# A nanobody against a methyltransferase domain: oily patches among positive charges

The site on this bacterial methyltransferase type 11 domain-containing protein posed a problem of mixed chemistry. Along a helix and its neighboring loops and strand, hydrophobic side chains lay among lysines and arginines. A binder had to cover the oily surfaces while leaving charged groups either hydrated or paired.

Target: MREAIVDYVKWALEHFSYEEPILDTCAGWEPNYYQPLFPGKRYIKQDMQEFDPPCIDILCDITDMKPVSDKSIGLVLNLESLEHIPYPQKAIDEIYRVLKPEGLLILTTVMHFKIHHAPKDYWRFTPEGIELLLRRFKILDCSLEGDLKRPKGIWVIAQKTSQPEEWGKLPVLRVVKSDDRFSEKMKRRMKRIIPKKNKK

Starting nanobody: EVQLVESGGGLVQPGGSLRLSCAASGRTYRIGAMGWFRQAPGQEREFVALIVLSDGKTDYSDSAKGRFTISRDNAKNTVYLQMNSLKPEDTGVYFCAAVDPYDDDVHYWGQGTQVTVSS

A model of the two together, with the target as the first chain:
């Protein structure tokens, strides 16, 4: 489990409104580092498998969450899981279905990251790939971890809104957990748009 | 594709102020930084100010420092240039520009807005 993902969820809770219950999809085995961020809130863990000791509240496939009713969830977490889901669009469609109107999705996945099996490793997504998957959501944030061209992670906050003109559009990308090199490169790029004549 | 549209230009007396706006539309995730250039008649286009959209860091030309302030509203995909203590030598067409964070050779220009500082 990566501390940076916990930090992102904390940041999201500080900047965006959400309602209960919280559905932690593909929750996995203990320890759960995210549930403590929601003290006293109705927090539901989903996974397709149970563990020992038992810790999952809803056993189902995220691509077909029959036990979860339409428009019943205020906030969905899908953290570091999407690359392991064989049919990621079906999972996103189920997340959309279960969210209440104005409901929130916090989604994190990896891009420039070593192959890791948990239990399988199927996908790496670009920002445009995430945009396509989230075509029915208003995308509130898209953060690239470490580097713009080779981000370790791609972290997204999306909302189920009633305004289709706002859907499926990446916002200005943030670059997080980086040094100053990106900003200094952008500053140099801007100043060099107008090439100066070289007399040497 | 990214489109940039400037507004807020006009005629102002020396010592006055203007606020320019540049609204971006289209694939705004293809914008790493935005900024302003200006061009007086018969002169080359020159850098005025910039802002990096991901973190809000800014930079200014020597002639702009202390008088001009660039700011952003990422929710509206808009940057602003507040120009104070305007001088006749600030007269020119002000162009919004943006650079693509992925492609080092790609940048975008607006159509320009006229600023005239005269008695």
């Amino acid at each position: 489990m990566r501390e940076a993902i916990v930090d992102y969820v904390k940041w999201a809770l500080e900047h965006f409104s959400y309602e209960e219950p919280i559905l932690d999809t593909c929750a996995g085995w203990e320890p759960n580092y995210y549930q403590p961020l929601f003290p006293g809130k109705r927090y539901i863990k989903q996974d397709m498998q149970e563990f020992d000791p038992p810790c999952i509240d809803i056993l189902c496939d995220i691509t077909d969450m029959k036990p979860v009713s339409d428009k019943s969830i205020g906030l969905v977490l899908n953290l570091e899981s999407l690359e392991h889901i064989p049919y990621p669009q079906k999972a996103i469609d189920e997340i959309y279905r279960v969210l209440k109107p104005e409901g929130l999705l916090i989604l994190t996945t990896v891009m420039h990251f070593k192959i890791h099996h948990a239990p399988k490793d199927y996908w790496r997504f670009t920002p445009e790939g995430i945009e396509l998957l989230l075509r029915r959501f208003k995308i509130l944030d898209c953060s690239l971890e470490g580097d713009l061209k080779r981000p370790k992670g791609i972290w997204v906050i999306a909302q189920k809104t009633s305004q289709p003109e706002e859907w499926g559009k990446l916002p200005v990308l943030r670059v997080v957990k980086s040094d100053d090199r990106f900003s200094e490169k952008m500053k140099r790029r801007m100043k060099r748009i107008i090439p100066k004549k070289n007399k040497k | 594709e990214v489109q940039l549209v400037e507004s807020g230009g006009g005629l102002v007396q020396p010592g006055g102020s203007l606020r320019l706006s540049c609204a971006a539309s289209g694939r705004t995730y293809r914008i790493g930084a935005m900024g302003w250039f200006r061009q007086a008649p018969g002169q080359e286009r020159e850098f005025v100010a910039l802002i990096v959209l991901s973190d809000g860091k800014t930079d200014y030309s020597d002639s702009a420092k202390g008088r001009f302030t660039i700011s952003r509203d990422n929710a509206k995909n808009t940057v602003y240039l507040q120009m104070n203590s305007l001088k006749p030598e600030d007269t020119g067409v002000y162009f919004c520009a943006a650079v693509d964070p992925y492609d080092d050779d790609v940048h975008y220009w607006g159509q320009g807005t006229q600023v005239t500082v005269s008695s």

All structures and outcomes were computed, with a model judging each interface, and none were measured. Numbering runs sequentially along each chain, without an antibody scheme. Each trial changed the incumbent, the best binder up to that point.

At the start, the binder's F37, F47, L50 and W109 covered the target's stretch from K187 to I194. CDR3 wrapped around target R189, CDR2 lay near target S183, and CDR1 reached target E128.

## CDR2 and CDR3 along the target helix

Trial 1, D55→N in CDR2, scored about level with the incumbent, which stayed. Aspartate and asparagine both hydrogen-bonded to target S183. A neutral amide can accept such a bond, so the negative charge seemed dispensable here.

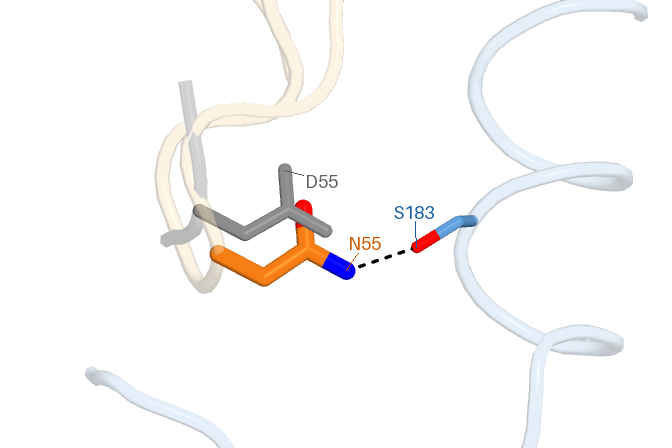
D55→N beside target S183, with the old side chain in gray, the new one in orange and target residues in blue. Here and below, any dashes link polar atoms that lie close in one sampled model; the text goes by what most predictions agree on, which may be fewer bonds.

Trial 2, D59→N/Y102→N, greatly underperformed in silico. In CDR2, D59 had formed a salt bridge with target K191. In CDR3, Y102 had rested against target L148, K149 and L173. The variant gave up both a charge and a broad ring, and could not be placed reliably on the target. Either loss might have been responsible.

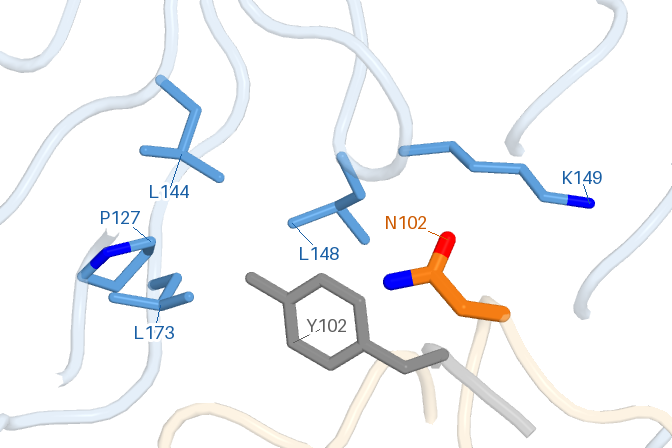
Y102→N with target L148, K149 and L173.

Trial 3, A97→G at the base of CDR3, made no appreciable difference and was not kept. Both residues only grazed target M190 and I193, suggesting that the alanine methyl contributed little.

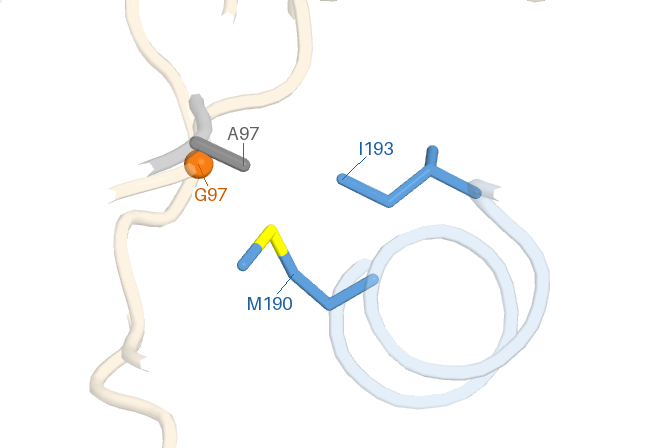
A97→G with target M190 and I193.

Trial 4, L50→P/Y102→I, scored below the incumbent. In CDR2, proline retained leucine's contacts with target K187 and M190 but lost K191. Isoleucine at 102 reached only target L148, giving up K149 and L173. Both replacements were hydrophobic, so reach and shape probably mattered, though their effects could not be separated.

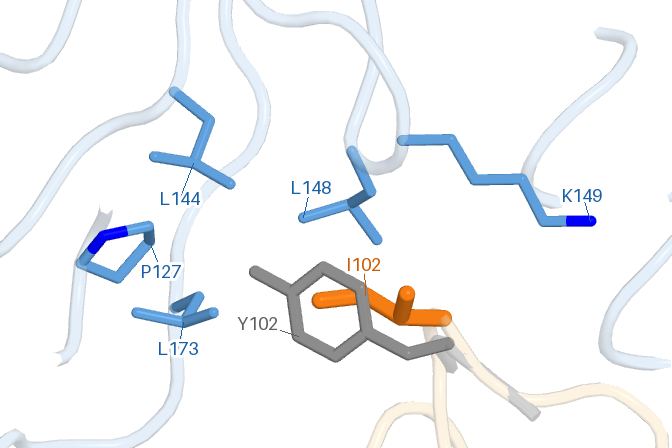
Y102→I with target L148, K149 and L173.

Trial 5, D104→E in CDR3, came out roughly even, and the aspartate stayed. It had formed salt bridges with target K149, K185 and R189. The longer glutamate lost these but kept the packing and backbone hydrogen bond with R189. Perhaps the ion pairs were worth little because water competed for them.

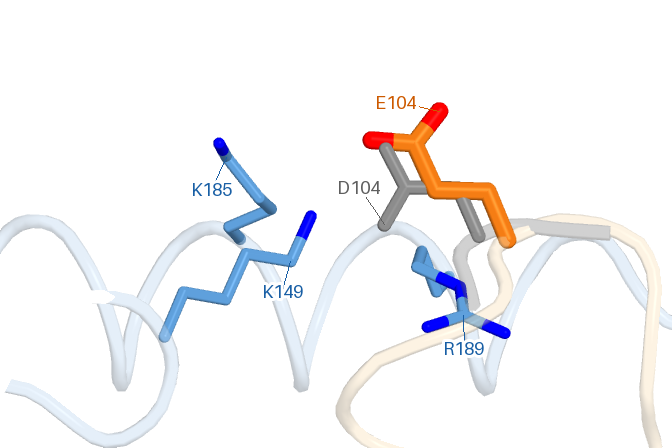
D104→E with target K149, K185 and R189.

## CDR1 and the CDR2 turn

Trial 6, Y29→F/D100→G, underperformed in silico. In CDR1, Y29 had hydrogen-bonded to target E128 and lain against it, L170 and L173. Phenylalanine, lacking the hydroxyl, merely brushed target P31 as the binder shifted position. Glycine at 100 in CDR3 preserved the backbone hydrogen bond to target R189. A lost anchor or a looser loop could have explained the shift.

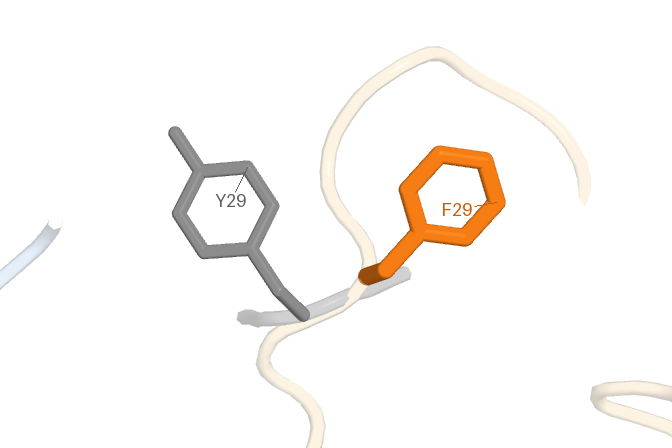
Y29→F, with the old binder laid onto the new pose and no target residue close enough to draw.

Trial 7, S54→G/D55→T in CDR2, scored above the incumbent and replaced it. Serine had leaned on target R174, whereas glycine made a backbone-to-backbone hydrogen bond with V175 in the same target strand. Threonine kept the bond to target S183 and added packing against F182, as its methyl group allowed. The turn seemed to fit more closely, but neither change could be credited alone.

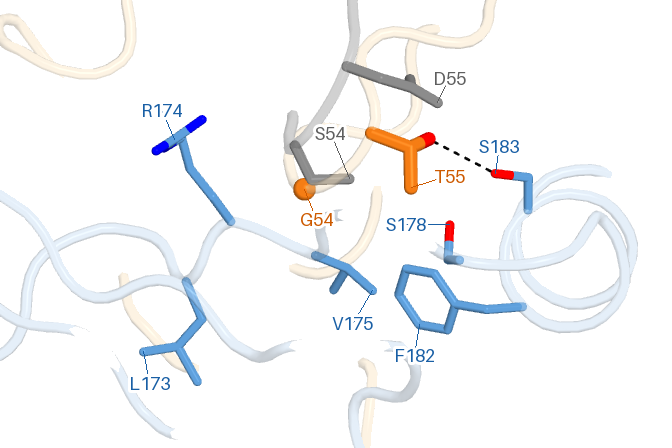
S54→G/D55→T with target R174, V175, F182 and S183.

Trial 8, G54→N, outperformed that design in silico and became the incumbent. Asparagine retained the backbone bond with target V175, added a hydrogen bond to the backbone of target L173, and nestled against target R174, V175 and F182. Exposed backbone offers polar groups in fixed orientations, and the amide apparently had the reach to use them while filling space that glycine left empty.

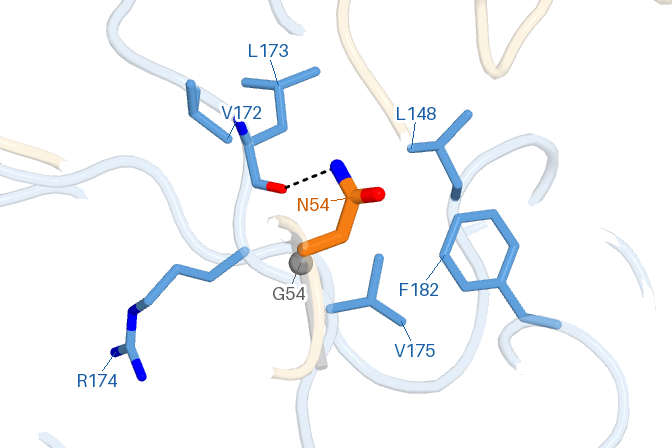
G54→N with target L173, R174, V175 and F182.

## CDR3 and the residues supporting it

Trial 9, D100→S/Y102→F, scored far below the incumbent. Serine kept the backbone bond to target R189. Phenylalanine still touched target L148 but lost tyrosine's hydrogen bond to that residue's backbone, along with the packing on K149 and L173. Binder D103 also lost its backbone bond to target R189, suggesting that the pair had disturbed the wider loop.

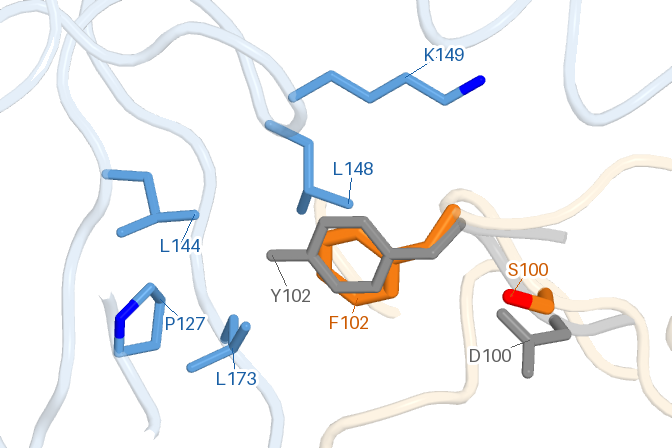
D100→S/Y102→F with target L148, K149 and L173.

Trial 10, Y29→K/V99→M, underperformed heavily in silico. Lysine replaced the ring that had met target E128, L170 and L173, and methionine replaced a compact CDR3 valine lying against target R189 and M190. Lysine could in principle have paired with E128, but no dependable binding arrangement emerged, leaving the cause unresolved.

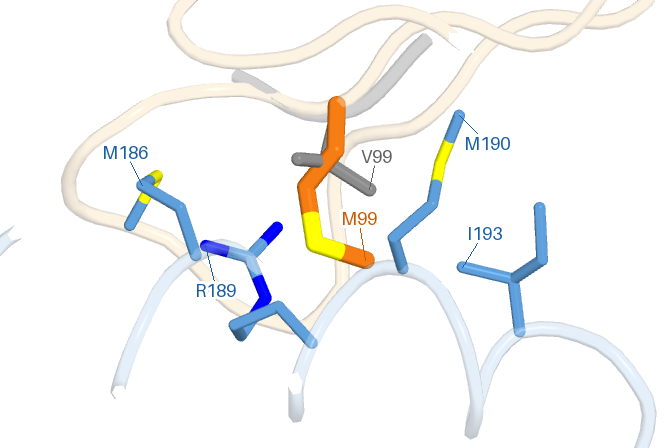
V99→M with target M186, R189, M190 and I193, the variant laid onto the earlier design's pose.

Trial 11, A98→M in CDR3, also scored far below the incumbent. Like alanine, methionine hardly reached target M190, so the local contacts did not explain the result. Farther away, binder Y29 lost its hold on target E128 and L170. The added bulk may have displaced the binder's own loops.

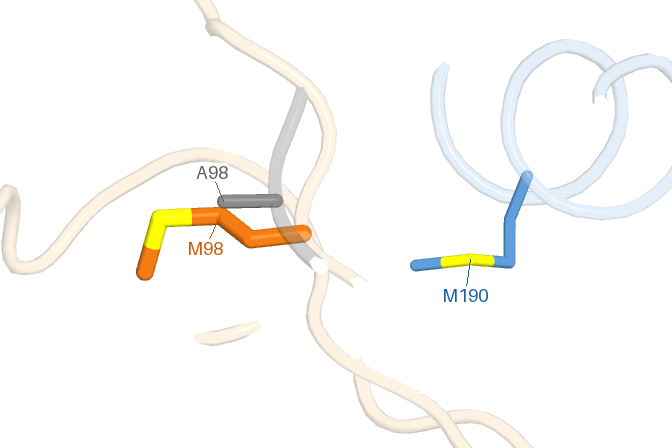
A98→M with target M190.

Trial 12, V99→Y/D100→Y, underperformed in silico. Tyrosine at 99 still lay against target R189 but traded M190 for M186. Tyrosine at 100 found no lasting contact, and that position's backbone bond to R189 disappeared. The rings were plausibly too bulky together for this part of CDR3.

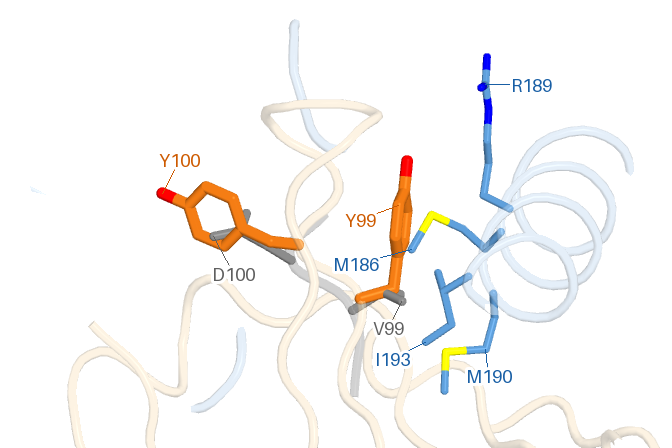
V99→Y/D100→Y with target M186, R189, M190 and I193.

Trial 13, N54→S/Y102→F, scored below the incumbent. Serine kept the backbone bond with target V175, showing that this bond needed neither glycine nor asparagine, but it lost the bond to L173 and the contact with F182. Phenylalanine packed against target L148 and L173, and its backbone bonded to K149, but the bond to L148 was gone. Either change could have contributed.

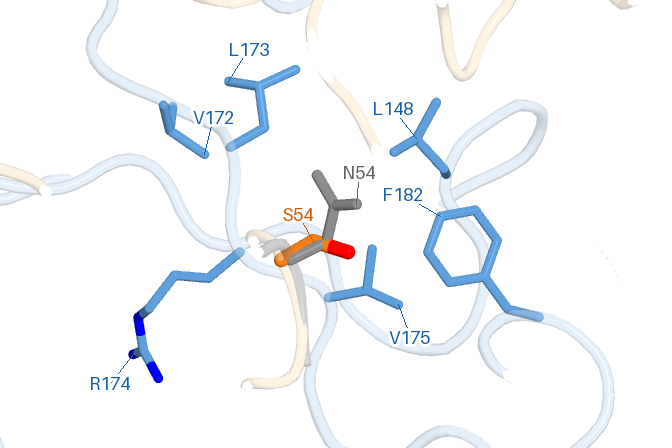
N54→S with target L173, R174, V175 and F182.

Trial 14, G32→D/A97→Y, underperformed by a wide margin in silico. G32 in CDR1 had only skimmed target M186, as A97 had target M190 and I193. With a charge and a large ring in their places, the model found no convincing complex. Sparse contact with the target did not necessarily mean that there was room to spare.

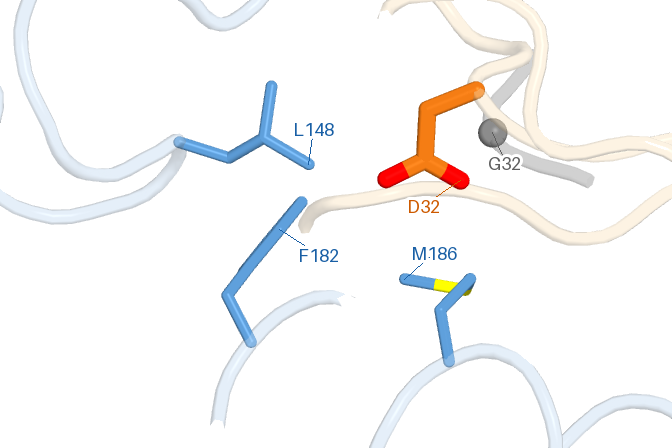
G32→D with target L148, F182 and M186.

## The flanks of the target helix

Trial 15, T55→N/V99→D, scored above the incumbent and took its place. Asparagine kept the hydrogen bond to target S183 but gave up the packing on F182. Aspartate at 99 lost valine's contact with target M190, stayed against R189 and formed a salt bridge with it. Binder P101 also gained a backbone bond to target K149. A short acid beside the arginine was a plausible source of the gain, although V99→D was never tested alone.

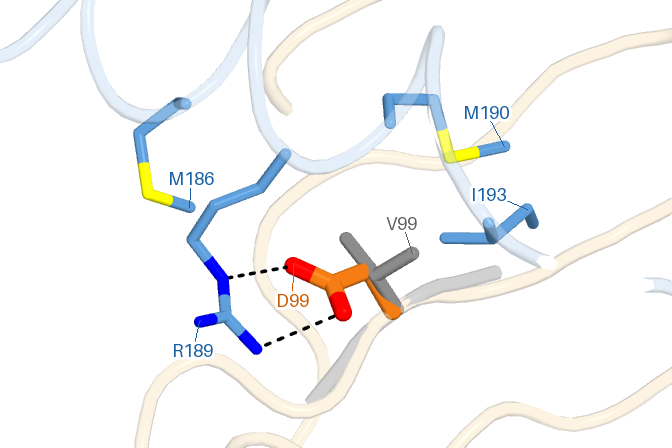
V99→D with target M186, R189, M190 and I193.

Trial 16, R30→W/V52→I, underperformed the new incumbent in silico. In CDR1, arginine had made no persistent contact, whereas tryptophan met target P127, E128 and L173 and hydrogen-bonded to E128. In CDR2, isoleucine added target S183 to valine's contact with M186. However, binder Y29 lost target L173, binder N54 lost target F182, and binder K57 lost target S183. The newcomers seemed to gain contacts at their neighbors' expense.

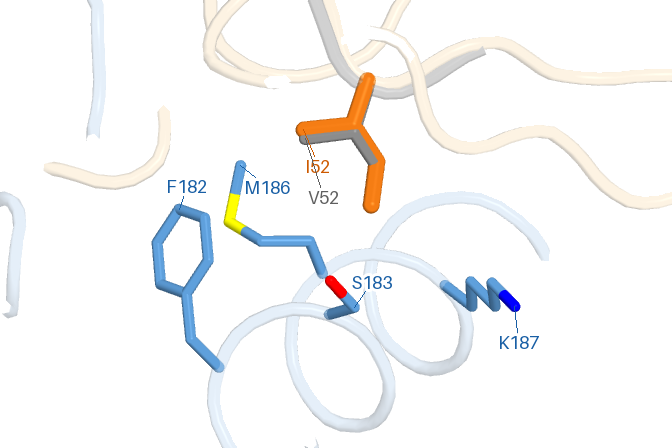
V52→I with target F182, S183, M186 and K187.

Trial 17, V52→N/Y102→L, scored far below the incumbent. A polar amide replaced the valine against target M186, and leucine replaced the tyrosine that had packed on target L148 and K149 and bonded to the L148 backbone. The variant had no trustworthy placement, so the damage could not be assigned to either change.

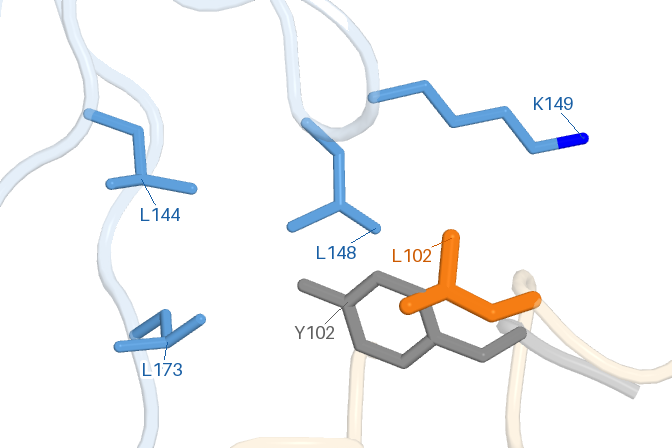
Y102→L with target L148, K149 and L173.

## The assembled interface

The best design overall came from trial 15. It differed from the start by S54→N/D55→N/V99→D, scored far above it in silico, and had a confidently predicted interface.

Final nanobody: EVQLVESGGGLVQPGGSLRLSCAASGRTYRIGAMGWFRQAPGQEREFVALIVLNNGKTDYSDSAKGRFTISRDNAKNTVYLQMNSLKPEDTGVYFCAADDPYDDDVHYWGQGTQVTVSS

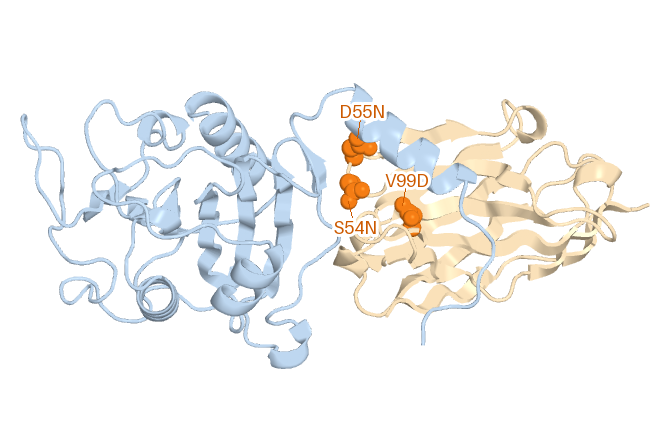
The whole final complex, with the target in pale blue, the binder in pale orange and the side chains that differ from the start as orange spheres.

## What this target wants from a binder

The predictions favored hydrophobic cover over the helix and the loop following it, bordered by well-placed polar groups. Binder A33, F37, F47, L50, V52 and W109 supplied that cover across target M186 to P195, although most were never varied.

In CDR2, the clearest preference was for asparagine at 54, against the backbone of target L173 and V175. Position 55 suited a small hydrogen-bonding partner for target S183, with no apparent need for charge. Among the acids, the best design placed D99 against target R189 and retained D59 against target K191, while position 104 accepted aspartate or glutamate. Backbone bonds from binder D100 and D103 also held R189.

The predictions further favored keeping the binder's tyrosines, Y29 against target E128, L170 and L173, and Y102 against target L148 and K149. Every variant that replaced either scored lower, though always with another change present.

The main thing to avoid was extra bulk at the base of CDR3, shown directly at 98 and suggested by paired changes at 97, 99 and 100. The predictions also argued against enlarging binder residues 30 and 52 together, where new contacts came at the cost of established ones.